Side-chain swaps in a nanobody against a family 25 carbohydrate-binding module

The target, from a Bacillota protein containing a family 25 carbohydrate-binding module: MLRNSNNEYEQNGLSIQPATPHPNSTVKIAYHGLLAQSGAHGLYAHVGFGRDWNHAQDFKMTKKSNIYEADVPVLRADTLNIAFKDCADNWDNNSGRNYSFDIGH

The starting nanobody: DVQLVESGGGLVQAGGSLRLSCAASGFTLSDSATYWGRQAPGKGREWVSGIFKGSNAPAYAKSVKGRFTISRDNAKNTLYLQMNNLKPEDTALYYCARVVSPPEDDIYWGQGTQVTVSS

Numbering runs sequentially along each chain, not by an antibody scheme. The nanobody's CDR2 meets the target's helical L34, L35, Q37 and S38, along with its strand residues D89 and N90. CDR3 lies against the target's H46, W53, W91 and N93, while the framework reaches the target loop carrying S95 and R97.

Nothing here is measured in a laboratory: every structure and outcome is a computed prediction. Each trial makes swaps in the parent sequence, meaning the best nanobody so far.

1. Problem: Do G50F, K53T and N56Y bring about stronger binding than that of the parent sequence? Solution: No, predicted binding weakens. In the parent, K53 rests on target D89, N56 hydrogen-bonds to target S38 and D86, and G50 has no consistent partner. The variant cannot be placed reliably, so the loss of these CDR2 contacts is only a possible cause.

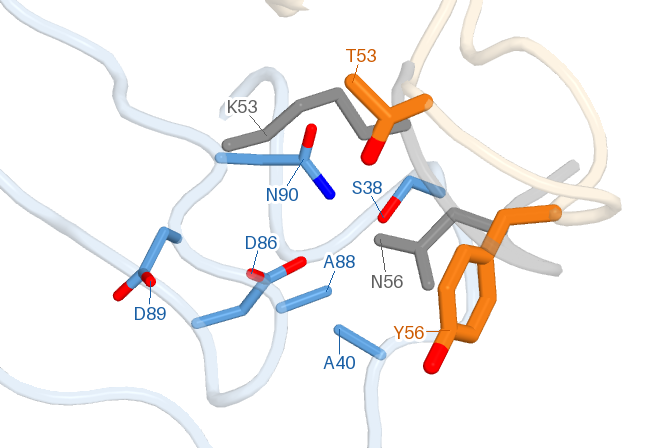
N56Y and K53T overlaid on the parent's pose near target S38, D86 and D89, with old side chains gray, new ones orange and target residues blue. Each close-up shows one of several predicted models, with close polar atoms joined by dashes; the description keeps to bonds found in a majority of the models.

2. Problem: Does the variant with F52V, K53I and S101Y bind more tightly than the parent sequence? Solution: No, modelled binding is weaker. The parent's F52 spans target L34, L35, S38 and N90, while K53 meets target D89 and S101 meets target W91. Valine probably cannot cover the ring's footprint, but the new pose is uncertain and any of the swaps could contribute.

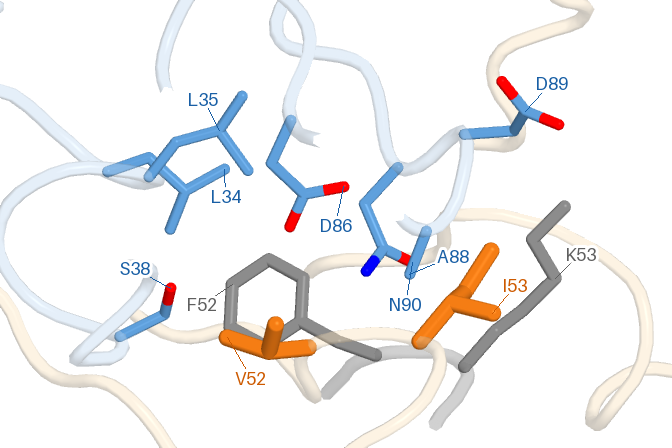
F52V and K53I overlaid on the parent's pose near target L34, L35 and D89.

3. Problem: Would you expect S101W with D106T to make a better or a worse binder? Solution: A worse one, by prediction. In CDR3, S101 lies against target W91, and D106 hydrogen-bonds to target N93 and the backbone of target G96. No dependable pose emerges, though threonine may miss those bonds or tryptophan may crowd the loop.

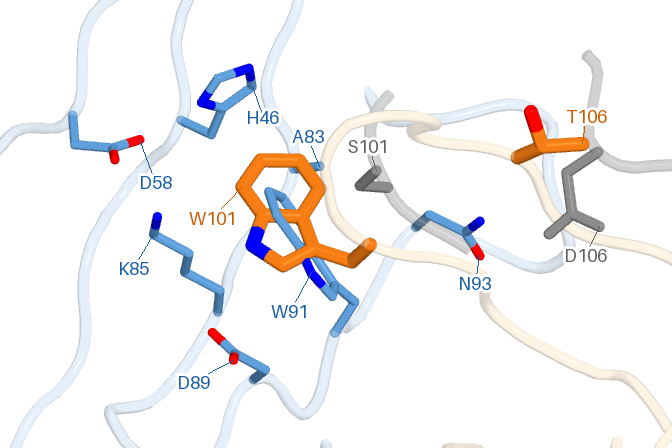
S101W and D106T overlaid on the parent's pose near target W91 and N93.

4. Problem: Do V100E and S101G strengthen binding? Solution: Yes, stronger binding is predicted, and both join the parent sequence. Before, V100's backbone bonds to target N93 and S101 rests on target W91; afterwards, E100 and G101 only graze that tryptophan. Elsewhere, the binder's R45 gains a backbone hydrogen bond to target R97, and K53 settles against target N90. The local contacts do not explain the gain, although glycine may let CDR3 relax.

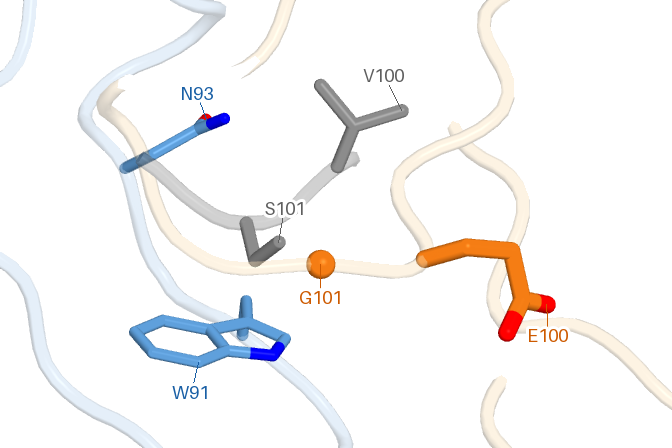
V100E and S101G beside target W91 and N93.

5. Problem: Does the F52R variant hold the target more tightly? Solution: No, computed binding is far weaker. F52 covers a patch that includes target L34 and L35, whereas the arginine variant finds no convincing placement. A flexible, charged side chain is probably a poor substitute for a flat, nonpolar ring against leucines.

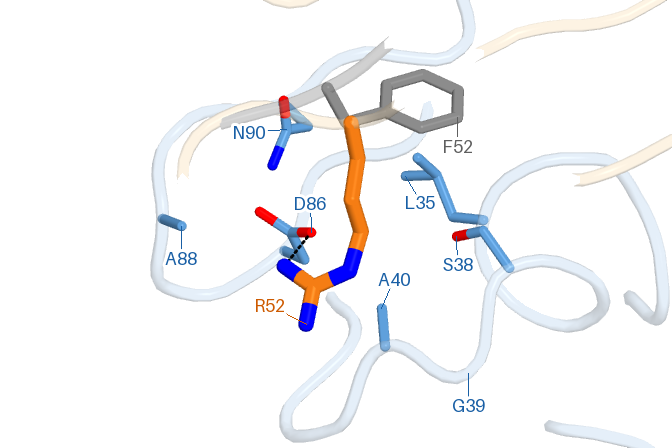
F52R among target L35, S38 and N90.

6. Problem: Do A57L and I107W turn this into a better or a worse binder? Solution: Neither; predicted binding stays comparable, and the parent sequence stands. Position 57 keeps its backbone bond to target S38, which needs no particular side chain. W107 retains isoleucine's contact with target G96 and also reaches target N93, without evident benefit.

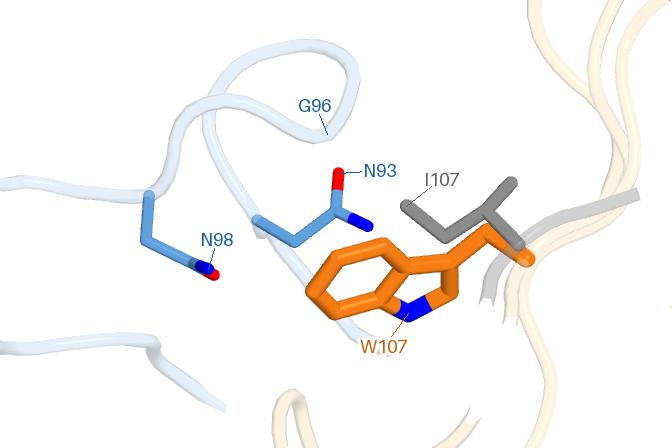
I107W near target N93, G96 and N98.

7. Problem: Do A57N and P102I bring about stronger binding? Solution: No, modelled binding weakens. In the parent, A57 pairs backbone to backbone with target S38, and P102 leans on target W91. The new arrangement is unresolved. Proline may both stiffen CDR3 and suit the aromatic face, but its role is not isolated.

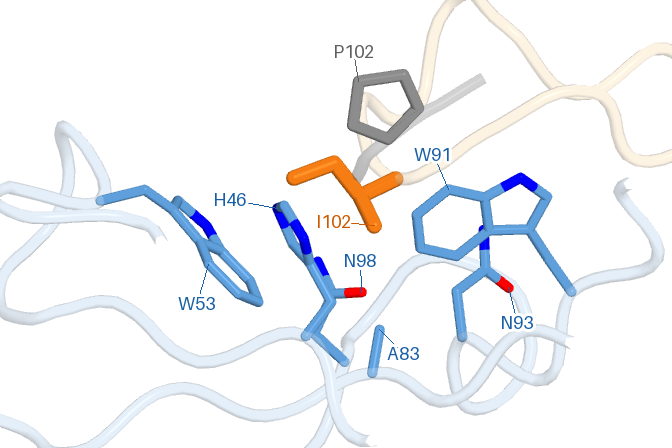
P102I near target H46, W53 and W91.

8. Problem: Does the variant with N56Y and I107V bind more tightly? Solution: No, it is predicted to bind less well. The swaps replace N56, which hydrogen-bonds to target S38 and D86, and shorten I107, which touches target G96. No trustworthy pose results. N56Y also appears in trial 1, suggesting that a bulky ring fits this polar spot poorly, though it is never tested alone.

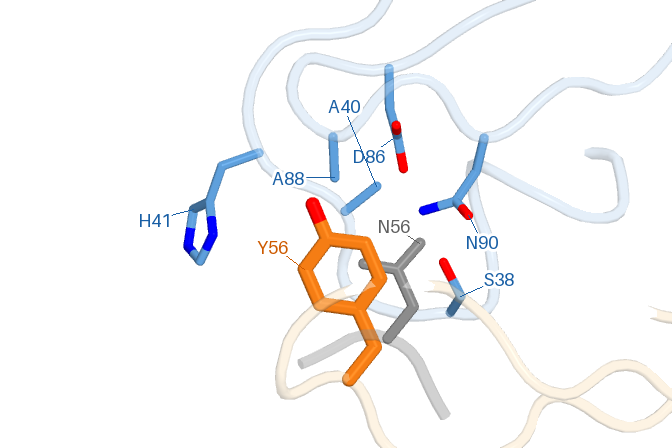
N56Y near target S38, D86 and N90.

9. Problem: How would you judge A59W with G101M, better or worse? Solution: Neither; computed binding is about the same, and neither swap is kept. W59 preserves alanine's contact with target L34 and adds packing and a hydrogen bond to target Q37. M101 lies on target W91, which glycine only brushes. These gains may be offset as the binder's W47 leaves target L34 and N56 stops packing against target S38.

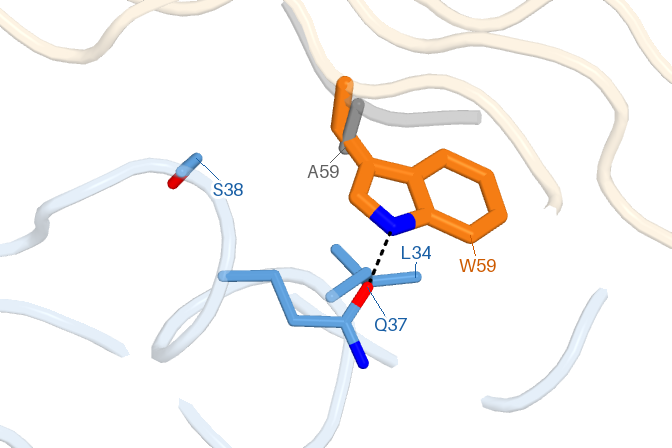
A59W beside target L34, Q37 and S38.

10. Problem: Do P102E and P103L strengthen binding? Solution: No, predicted binding falls sharply. P102 meets target W91, and P103 nestles among target H46, W53, A83 and W91. The variant has no reliable pose. Losing both prolines probably loosens CDR3, and glutamate brings a charge to a largely aromatic surface.

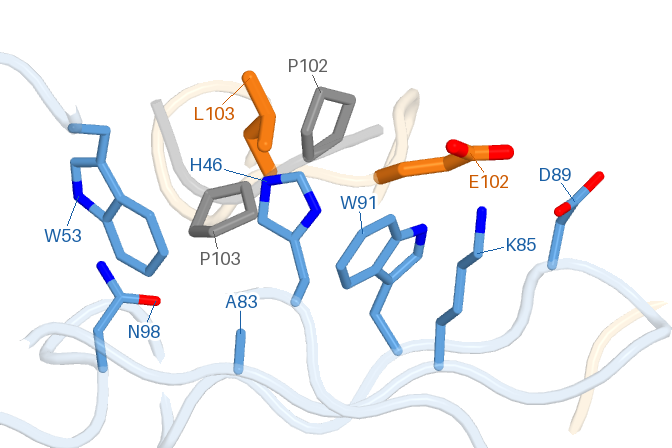
P102E and P103L overlaid on the parent's pose near target H46, W53 and W91.

11. Problem: Does the A57I variant bind more tightly than the parent sequence? Solution: No, modelled binding is weaker. Isoleucine presses against target S38, but alanine's backbone bond to that residue disappears, as do N56's hydrogen bonds to target S38 and D86. Branching close to the backbone may shift CDR2, since leucine keeps the backbone bond in trial 6. New contacts from the binder's S55, A59 and Y60 apparently fail to compensate.

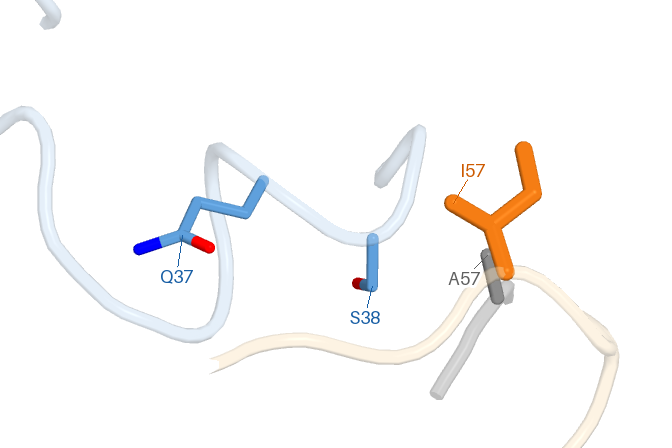
A57I beside target Q37 and S38.

12. Problem: Do P58T, P103Y and I107N make a better or a worse binder? Solution: A better one, by prediction, and all three enter the parent sequence. Where proline only packs, Y103 hydrogen-bonds to target H46, still rests on target W53, and bonds through its backbone to target N93. N107 trades isoleucine's contact with target G96 for a hydrogen bond to target N93. T58 merely skims target Q37, where proline had no steady contact. The new polar bonds plausibly help, but no single swap can take the credit.

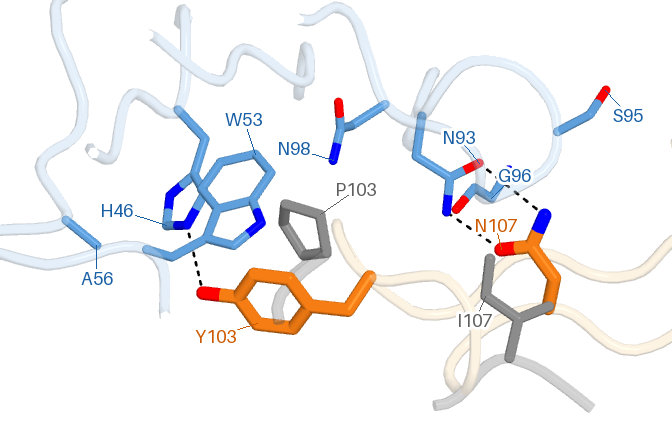
P103Y and I107N among target H46, W53, N93 and G96.

13. Problem: Do F52H and K53M bring about stronger binding? Solution: No, computed binding weakens greatly. F52 now covers target L34, L35, Q37, S38 and N90, and K53 lies along target D89. The variant's placement is unclear, but histidine is smaller and more polar than phenylalanine, and methionine removes a positive charge beside an aspartate. Either could matter.

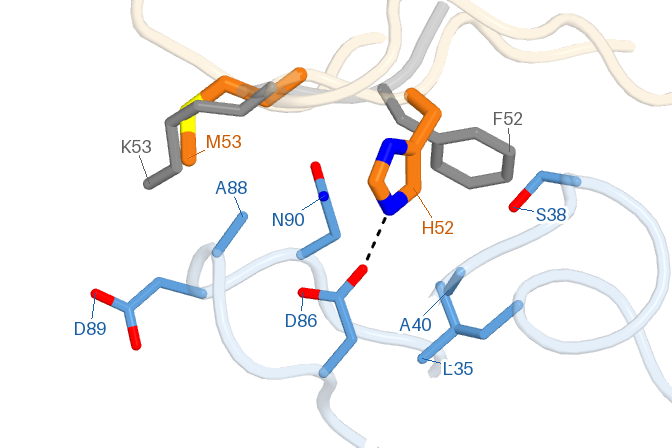
F52H and K53M near target L35, S38, D89 and N90.

14. Problem: Does K53Y alone give a tighter binder? Solution: No, predicted binding is far weaker. K53 contacts target D89 and bonds through its backbone to target N90, while the tyrosine variant yields no credible pose. This single swap shows that the position matters, perhaps because a slender, positive side chain suits the acidic neighbour.

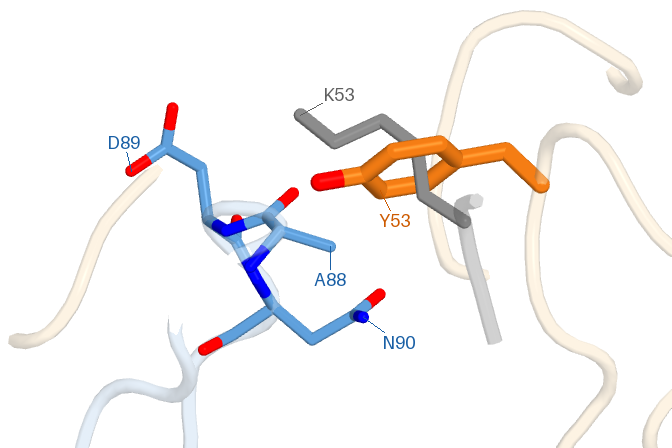
K53Y overlaid on the parent's pose near target A88, D89 and N90.

15. Problem: Would you call the A33F variant a better or a worse binder? Solution: Better, as modelled, and it becomes the parent sequence. In CDR1, alanine reaches only target N90, whereas phenylalanine also reaches target L34. The binder's Y35 gives up that leucine, and Y103 gains packing against target H46. The ring probably fills space that a methyl group leaves open.

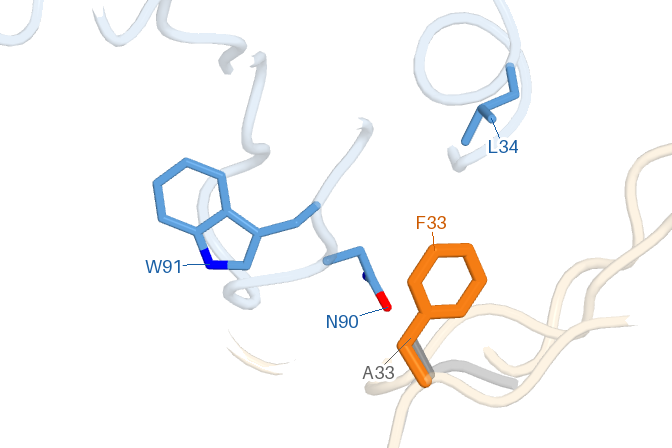
A33F beside target L34, N90 and W91.

16. Problem: Do S32Y, F33A and N107I strengthen binding? Solution: No, predicted binding weakens. Position 32 has no lasting target contact with either side chain. A33 loses target L34 and scarcely reaches target N90, while I107 lies against target N93 and S95 without asparagine's hydrogen bond. Removing the ring likely undoes the gain of trial 15, and the missing bond may add to the cost.

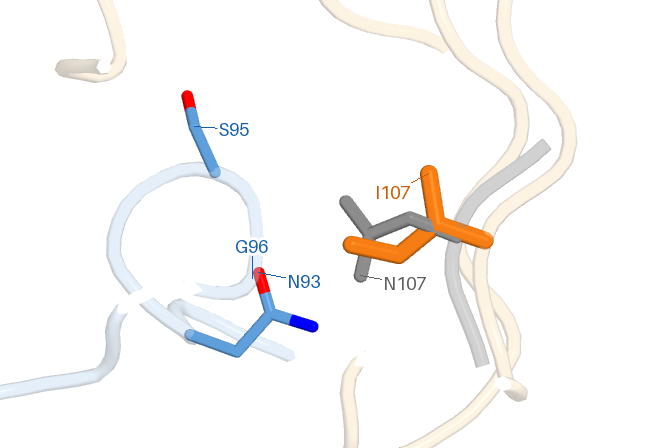
N107I near target N93, S95 and G96.

The best design overall comes from trial 15 and carries A33F, P58T, V100E, S101G, P103Y and I107N. Its predicted binding is far better than the start's, with moderate confidence in the modelled interface.

Its sequence: DVQLVESGGGLVQAGGSLRLSCAASGFTLSDSFTYWGRQAPGKGREWVSGIFKGSNATAYAKSVKGRFTISRDNAKNTLYLQMNNLKPEDTALYYCARVEGPYEDDNYWGQGTQVTVSS

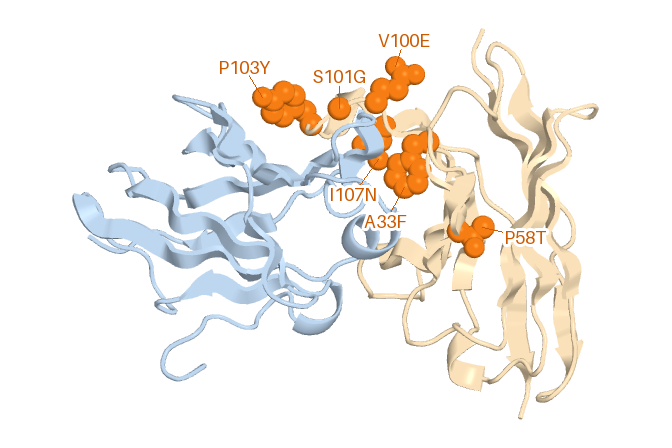
The final complex, with the target pale blue, the binder pale orange and side chains that differ from the start as orange spheres.

What does this target want from a binder? The predictions favor nonpolar aromatic rings at binder positions 33 and 52, over target L34 and N90, with lysine at 53 beside target D89. They also favor a small alanine at 57 and, less certainly, asparagine at 56. In CDR3 they favor E100 with G101, proline at 102 against target W91, and hydrogen-bonding Y103 and N107 facing target H46 and N93, though these preferences all rest on combined swaps. The framework's R45, W47 and W109 complete the interface but remain untested.

The predictions argue against arginine at 52, tyrosine at 53, isoleucine at 57 and the pairing of P102E with P103L. Extra bulk at 59, 101 or 107 can add contacts without improving predicted binding, so a larger side chain is best judged by what it displaces as well as what it touches.